Engineer: The target is a colicin D immunity protein domain-containing protein from Actinomycetota.

Target sequence: MGKQWWSSWVLAVTPYGVLLRLLIDGRISGEEFEVVFLPLYKKDSTQWSPEIFDVLDGLFADVDDFCSDPDLLIKVGGIDELELRRRATLAFERLSALAG

Starting nanobody, numbered sequentially: QVQLVESGGGLVQPGGSLRLSCAASGFIENYPLMNWYRQVPGQGLEWVTSITLVGATAYADSVKGRFTVSRDNPKSTVSLQMNSLKPEDTGVYYCMAIRLDEYPKQHWGQGTQVTVSS

Folding the sequences together gives this model.
């Protein structure tokens, strides 16, 4: 199981898995994640399984709720970078388990 | 249309270094994610490292601290500096890129062989 980390599904979701790892590890900010993730996901026409779709679409909703401006966040709500990173961790774990 | 060409592979002793290069066709700004994978003998394809358009990097645990990925956007190239090479690093190294200006899909190079042997 651990030796076959790249199955056909891992290769199919690898761009999202890599972006998630960069965000989780603090290598990119929430804003940098958003700039790359949104156009990638919006242009992606892959027919995902329902389980993978649920993860990616939920992540899209989380990025849409993300607000990097603490003053604006107080006014309108949403999630900050710490919460985005927590949700990214859950998404990464789910994608890994589904690929796995 | 999309072409990725790897180079720089070869035979090296354990502890040695190699620098791989991947030349991408077209405008590099359309490649938000550039990746290195390797095919190790007797195993499947393994992700090695990635670099985003903004220069953020990620590495597999097995190469962290020994490998450094970089990109030269004006030259449309991505490089992989491999130091402290081990026999288990032996394999065919592939560049993979995602391009967003048409249909976001994985594009693969032909690969370059790296052999680490005494």
């Amino acid at each position: 199981m651990g030796k076959q980390w790249w199955s056909s599904w891992v290769l199919a979701v690898t761009p999202y898995g890599v972006l998630l790892r960069l965000l989780i590890d603090g290598r990119i900010s929430g804003e940098e994640f958003e700039v790359v993730f949104l156009p990638l996901y919006k242009k992606d026409s892959t027919q995902w399984s329902p389980e993978i779709f649920d993860v990616l679409d939920g992540l899209f909703a989380d990025v849409d709720d993300f607000c990097s401006d603490p003053d604006l966040l107080i006014k309108v709500g949403g999630i900050d970078e710490l919460e985005l990173r927590r949700r990214a961790t859950l998404a990464f774990e789910r994608l890994s388990a589904l690929a796995g | 249309q999309v072409q990725l060409v790897e180079s720089g592979g070869g035979l090296v002793q354990p502890g040695g270094s190699l620098r791989l290069s991947c030349a991408a066709s077209g405008f590099i700004e359309n490649y938000p994610l550039m990746n290195w994978y390797r095919q190790v003998p007797g195993q499947g394809l393994e992700w090695v490292t990635s670099i985003t358009l903004v220069g953020a990097t990620a590495y597999a645990d097995s190469v962290k601290g020994r490998f450094t990925v970089s990109r030269d956007n004006p030259k449309s190239t991505v490089s992989l500096q491999m130091n402290s090479l081990k026999p288990e690093d032996t394999g065919v190294y592939y560049c993979m890129a995602i391009r967003l200006d048409e249909y976001p899909k994985q594009h693969w190079g032909q690969g370059t062989q790296v052999t680490v042997s005494s």

All structures and binding effects here are computed, with none measured.

Would you expect the nanobody substitutions Ala58 to Arg and Pro104 to Thr to loosen its hold?

Analyst: Yes, the predicted hold loosens. In CDR2, Ala58 grazes target Leu22, and in CDR3, Pro104 rests against target Lys43 and Asp44. The mutant has no reliable pose, so neither substitution can be singled out. The starting design remains the reference.

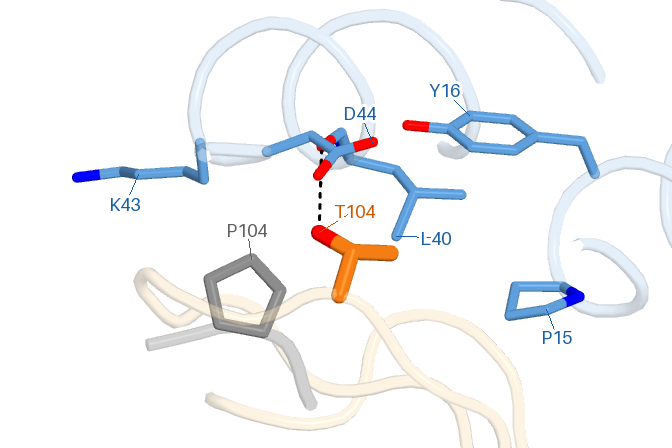
Pro104 to Thr near target Lys43 and Asp44, with the old side chain gray, the new one orange and target residues blue. Dashes in these pictures mark polar contacts in a single prediction; the description keeps to bonds found in a majority of the models.

Engineer: Would Ser50 to Pro with Ala56 to Lys likely compromise the hold?

Analyst: Yes, the prediction is a weaker hold, so both are dropped. These CDR2 residues originally meet target Val18 and Leu22, respectively. Proline might distort the strand, or lysine's charge might suit that nonpolar patch poorly, but the mutant's placement is too uncertain to tell.

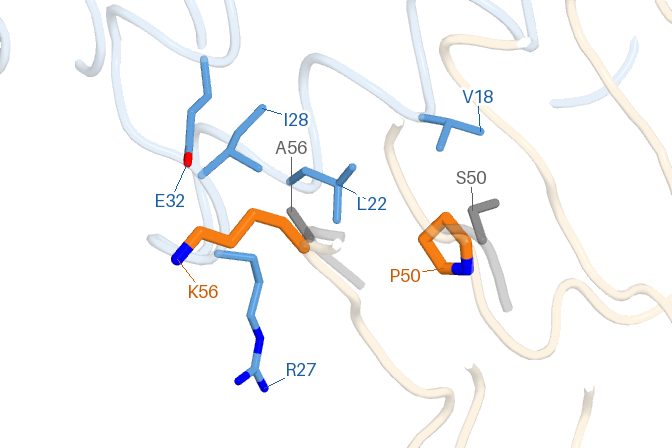
Ser50 to Pro and Ala56 to Lys near target Val18 and Leu22.

Engineer: With Leu53 to Ile and Gln106 to Phe, would binding suffer?

Analyst: Yes, predicted binding suffers, and the reference stands. Leu53 in CDR2 has no lasting contact, while Gln106 in CDR3 hydrogen-bonds to the backbone of target Leu11. Phenylalanine's side chain cannot make that bond, though without a dependable pose the cause stays open.

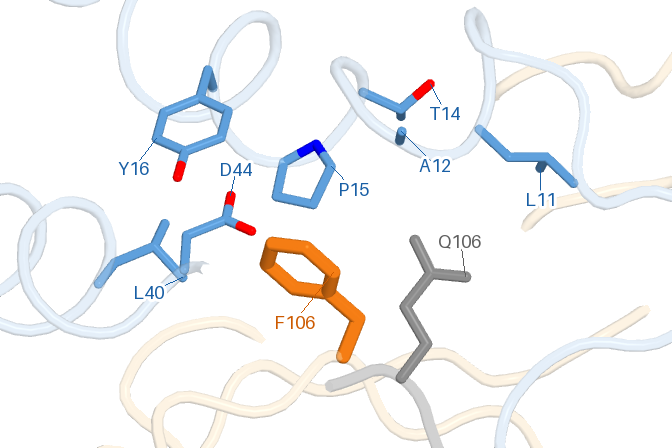
Gln106 to Phe near target Leu11, Ala12 and Pro15.

Engineer: Is binding gained or reduced with Asn35 to Arg and Tyr103 to Trp?

Analyst: Reduced, as modelled, so neither is kept. Asn35 in CDR1 makes no consistent contact, and Tyr103 in CDR3 lies against target Ser45. Both replacements are bulkier, but no trustworthy pose shows whether they crowd anything.

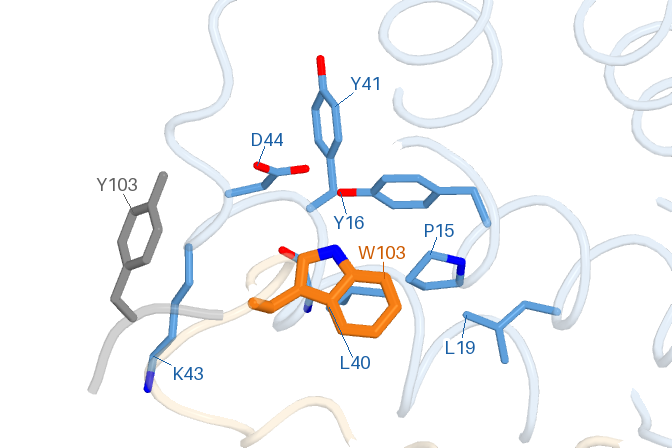
Tyr103 to Trp, laid onto the earlier pose, near target Lys43 and Asp44.

Engineer: Does Pro32 to Leu favour or disfavour binding?

Analyst: Neither, in the prediction. Pro32 in CDR1 touches target Val36. Leucine is also nonpolar, but the mutant's pose is uncertain, so I cannot say it keeps that contact. Proline stays.

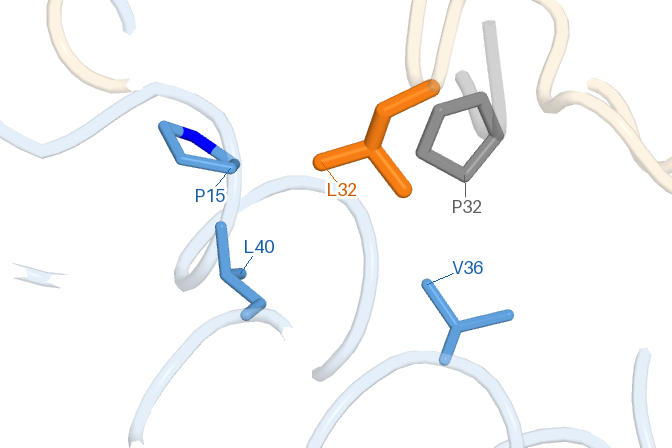
Pro32 to Leu near target Val36 and Leu40.

Engineer: Tighter or looser binding after Val54 to Phe?

Analyst: Tighter, by prediction. Val54 in CDR2 only brushes target Glu32, whereas phenylalanine lies against Glu32, Val35 and Val36. The larger ring probably covers nonpolar helix surface that valine cannot reach. This mutant becomes the reference.

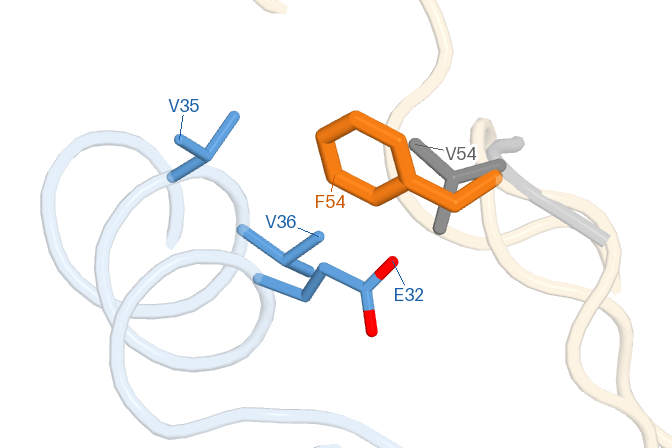
Val54 to Phe beside target Glu32, Val35 and Val36.

Engineer: Would you expect Thr52 to Tyr to loosen the hold?

Analyst: Yes, the computed hold is far looser, and threonine stays. This CDR2 residue lightly touches target Leu19 and Leu22. There may be no room for a ring, although the mutant gives no credible pose to confirm that.

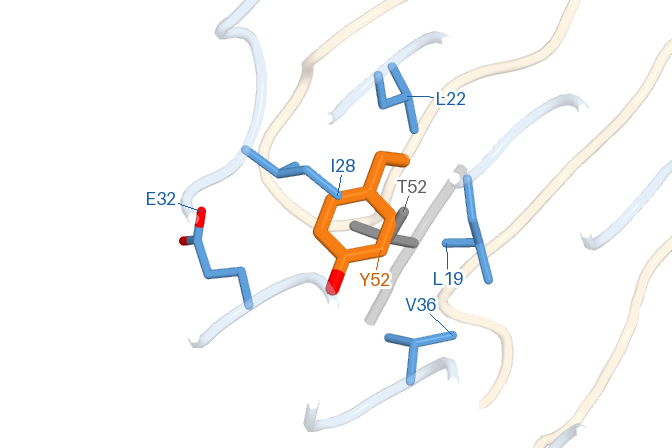
Thr52 to Tyr near target Leu19 and Leu22.

Engineer: Would Pro104 to Asp likely compromise the hold?

Analyst: Unlikely; the predicted hold is about the same. Aspartate gives up proline's contacts with target Lys43 and Asp44, and binder Phe54 loses target Val36. The contacts don't explain why that costs so little. The reference is unchanged.

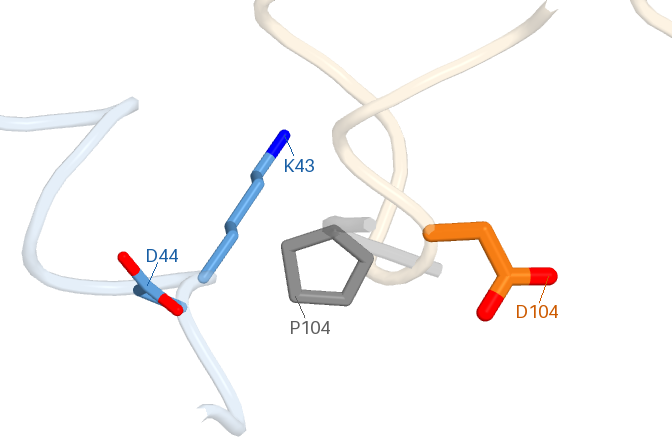
Pro104 to Asp near target Lys43 and Asp44.

Engineer: If Ser50 became Met, would binding suffer?

Analyst: No, predicted binding improves greatly. Serine barely reaches target Val18, while methionine presses against both Val18 and Pro15, plausibly filling a nonpolar gap. Nearby, binder Leu33 trades target Pro15 for Val36, and binder Leu100 gains Val36 and Leu40, which binder Pro32 and Ile98 respectively give up. Met50 joins Phe54 in the reference.

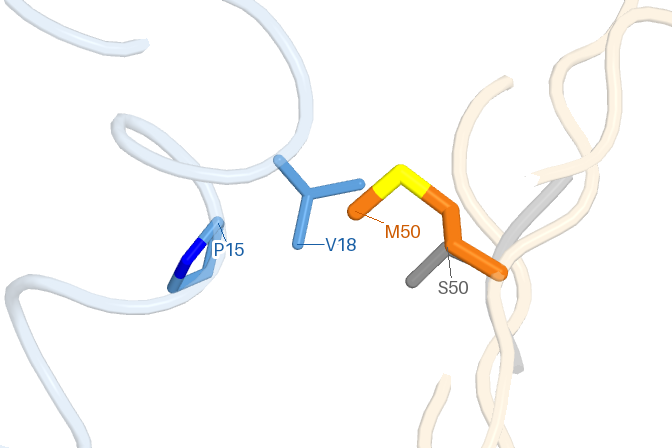
Ser50 to Met beside target Pro15 and Val18.

Engineer: Is binding gained or reduced with Lys105 to Ile and Gln106 to Phe?

Analyst: Gained, according to the prediction, and both enter the reference. Lys105 has no stable contact, and Gln106 now only skims target Leu11, Ala12 and Pro15. In a shifted pose, Ile105 meets target Lys43 and Asp44, and Phe106 also meets Asp44. Added packing may explain the gain, but the credit cannot be divided. Phe106 fared worse earlier, with a different partner and background, so context seems to matter.

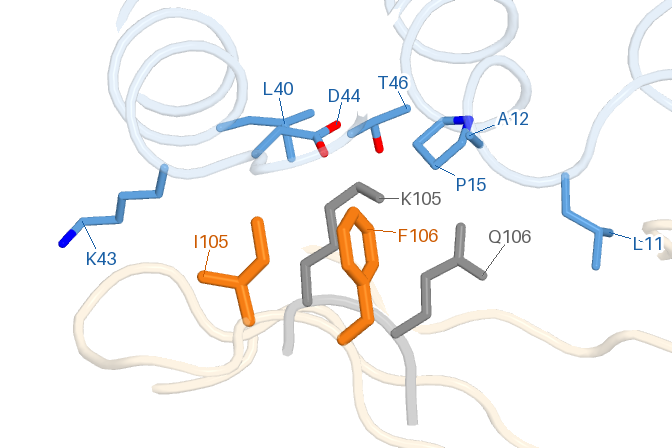
Lys105 to Ile and Gln106 to Phe near target Lys43 and Asp44.

Engineer: Does Leu33 to Met favour or disfavour binding?

Analyst: It strongly disfavours predicted binding, so leucine stays. Methionine keeps this CDR1 position's contacts with target Leu19 and Val36 and adds Pro15. Yet binder Met50 loses Pro15, and binder Leu100 loses Val36. The longer chain may displace useful neighbours, and new hydrogen bonds to target Arg27 and Lys43 apparently don't compensate.

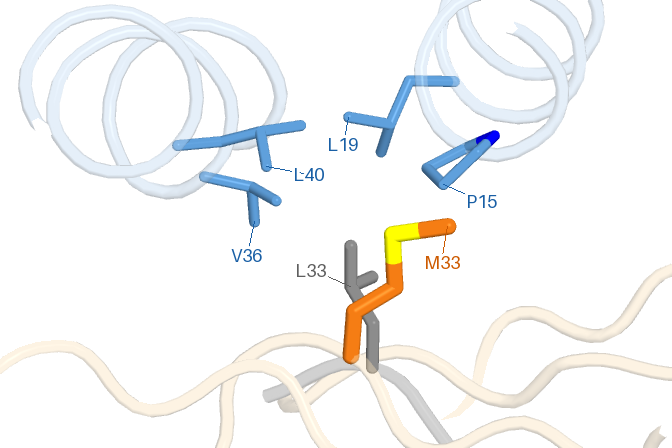
Leu33 to Met among target Pro15, Leu19 and Val36.

Engineer: Tighter or looser after Leu53 to Ile alone?

Analyst: Neither, really, as computed. Neither side chain makes steady contact with the target, which probably explains the indifference. The reference keeps leucine.

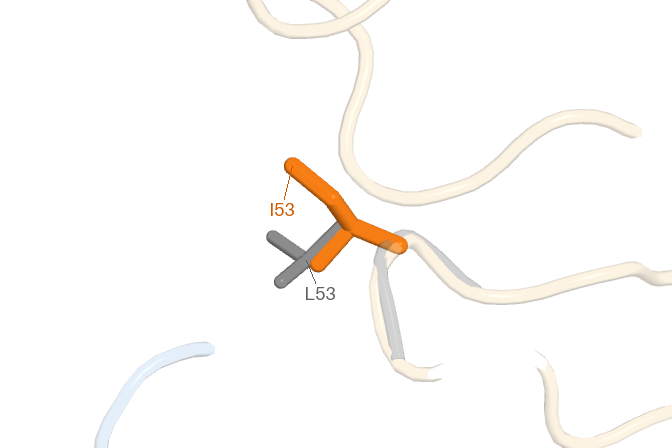
Leu53 to Ile, with no target residue close enough to draw.

Engineer: Would you expect Ala58 to Leu with Leu100 to Arg to loosen the hold?

Analyst: Yes, markedly, in the model, and both are discarded. Ala58 sits on target Leu22, and Leu100 in CDR3 covers target Val36, Pro39 and Leu40. The mutant binds in a different pose, with Leu58 against target Ile28, Glu32 and Val36, and Arg100 forming a salt bridge with target Asp44. These contacts seem a poor exchange for the original fit.

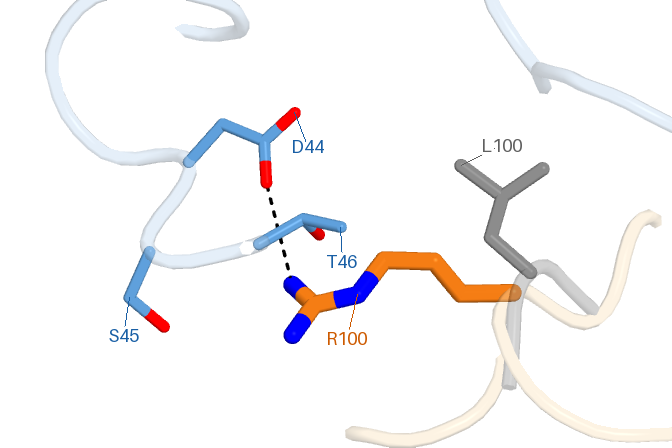
Leu100 to Arg, with the old binder laid onto the new pose, near target Asp44, Ser45 and Thr46.

Engineer: Would Pro32 to Leu with Ala58 to Leu likely compromise the hold?

Analyst: Yes, the predicted loss is large, and neither is kept. Leu32 firms up proline's faint contact with target Val36, and Leu58 extends beyond target Leu22 to Val18 and Arg21. However, binder Met50, Ala56 and Leu100 lose target Pro15, Leu22 and Val36, respectively. Since Leu32 alone was neutral earlier, I suspect the bulk at 58, though it is never tested alone.

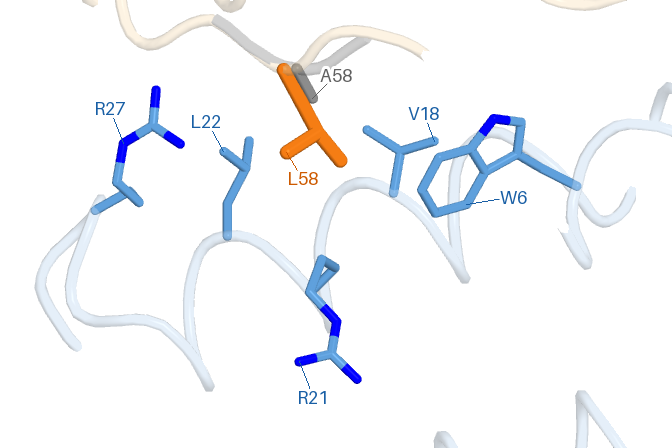
Ala58 to Leu near target Val18, Arg21 and Leu22.

Engineer: With Tyr103 to Pro and Pro104 to Gly, would binding suffer?

Analyst: Yes, modelled binding suffers badly, so the reference stands. Pro103 loses tyrosine's packing on target Lys43, which Gly104 only grazes from a position previously out of contact. Binder Leu100 also leaves target Val36 and Leu40. Moving a rigid proline and adding a flexible glycine may reshape CDR3.

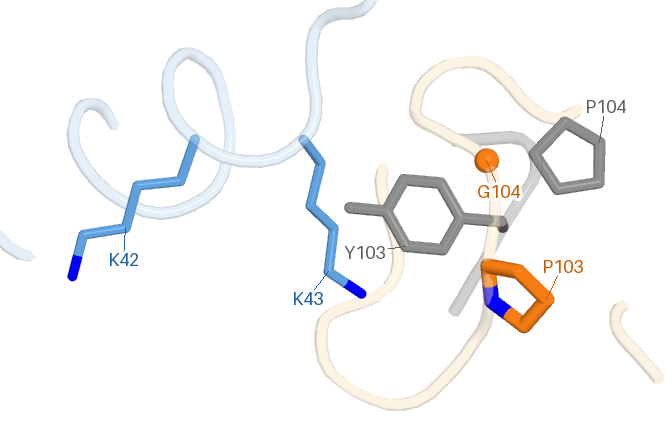
Tyr103 to Pro and Pro104 to Gly near target Lys42 and Lys43.

Engineer: Is binding gained or reduced with Leu100 to Arg alone?

Analyst: Sharply reduced, by prediction, so leucine stays. Of target Val36, Pro39 and Leu40, arginine retains only Pro39. The pose shifts, and binder Ala56 leaves target Leu22. A charged side chain appears ill-suited to this hydrophobic patch.

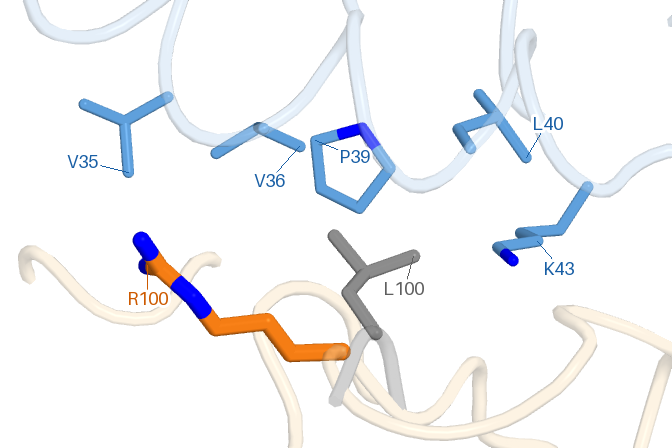
Leu100 to Arg near target Val36, Pro39 and Leu40.

Engineer: Does Leu100 to Ser favour or disfavour binding?

Analyst: It is predicted to disfavour binding heavily and is dropped. Serine touches target Pro39 and makes a backbone hydrogen bond to target Lys43, but misses Val36 and Leu40. Since small and large polar residues both fare poorly, leucine's nonpolar coverage is probably what counts.

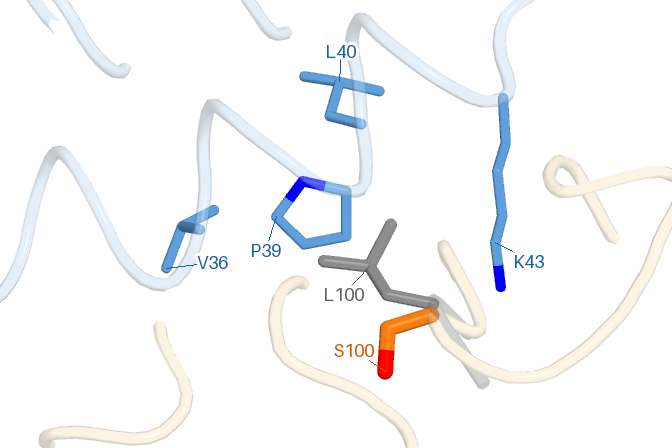
Leu100 to Ser near target Pro39, Leu40 and Lys43.

Engineer: Tighter or looser after Ala56 to Trp?

Analyst: Much looser, as computed, and alanine stays. Its methyl group fits against target Leu22, while the tryptophan mutant has no convincing pose. Along with the earlier mutant carrying lysine here, this suggests limited room.

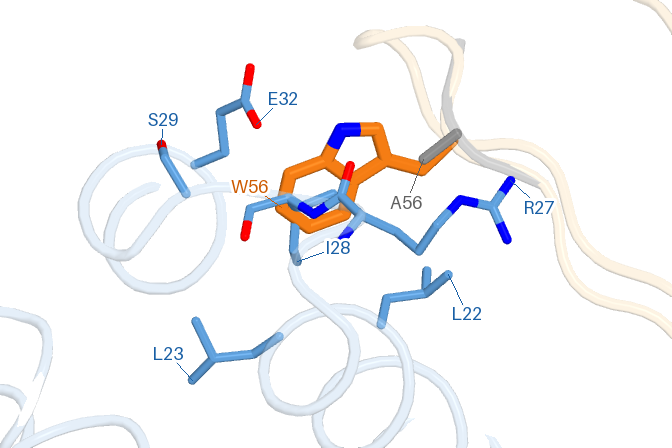
Ala56 to Trp, laid onto the earlier pose, near target Leu22, Arg27 and Ile28.

Engineer: Would you expect Leu100 to Arg with Glu102 to Pro to loosen the hold?

Analyst: Yes, the predicted hold is far weaker, and neither is kept. Arginine replaces leucine's close packing with glancing contacts on target Val35, Pro39 and Lys43. Position 102 in CDR3 has no steady contact either way. The pose shifts, separating binder Phe54, Ala56 and Ile98 from target Val36, Leu22 and Pro15. Proline does not rescue an arginine that is already costly alone.

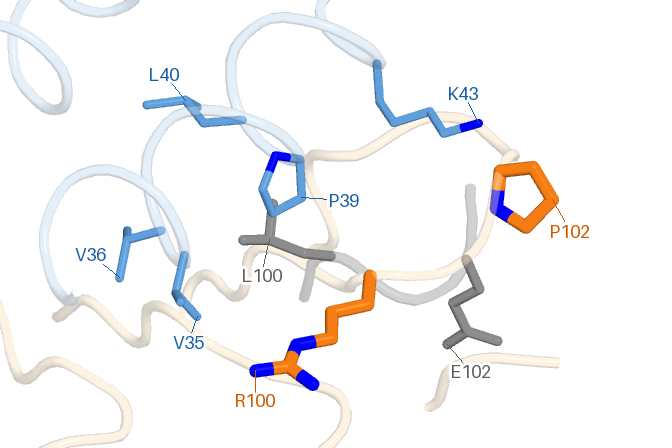
Leu100 to Arg and Glu102 to Pro near target Val35, Pro39 and Lys43.

Engineer: Which design is best overall?

Analyst: The one carrying Ser50 to Met, Val54 to Phe, Lys105 to Ile and Gln106 to Phe. It is predicted to bind far better than the start, with a confidently modelled interface.

Final sequence: QVQLVESGGGLVQPGGSLRLSCAASGFIENYPLMNWYRQVPGQGLEWVTMITLFGATAYADSVKGRFTVSRDNPKSTVSLQMNSLKPEDTGVYYCMAIRLDEYPIFHWGQGTQVTVSS

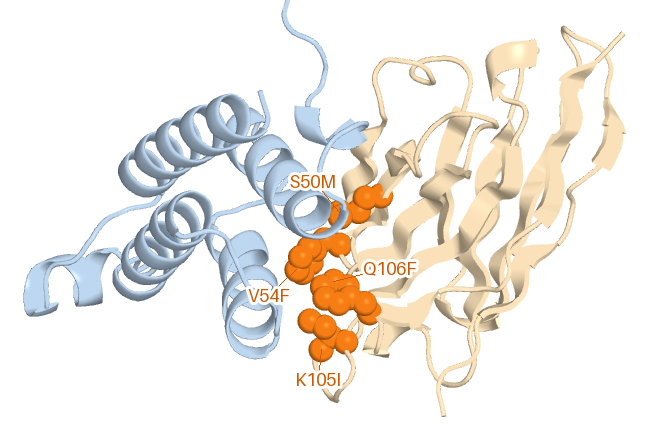
The whole final complex, with the target pale blue, the binder pale orange and side chains that differ from the start as orange spheres.

Engineer: What does this target want from a binder?

Analyst: The predictions favour well-fitted nonpolar side chains on its helices. That means a long, flexible methionine at binder position 50 for target Pro15 and Val18, and an aromatic ring at 54 for target Glu32 and Val36. They favour leucine at 33 for target Leu19 and Val36, and at 100 for target Val36, Pro39 and Leu40. Small alanines at 56 and 58 suit target Leu22.

Around that core, binder Tyr103 and the Ile105 and Phe106 pair pack against target Lys43 and Asp44. Framework Tyr37, Leu45 and Trp47, never varied here, cover target Trp6, Leu11, Thr14 and Val18.

The predictions argue against polar residues at binder position 100, large rings at 52 or 56, methionine at 33 and, less certainly, bulk at 58 or reshaping the loop at 103 and 104. An added contact seems to help only when the surrounding fit can accommodate it.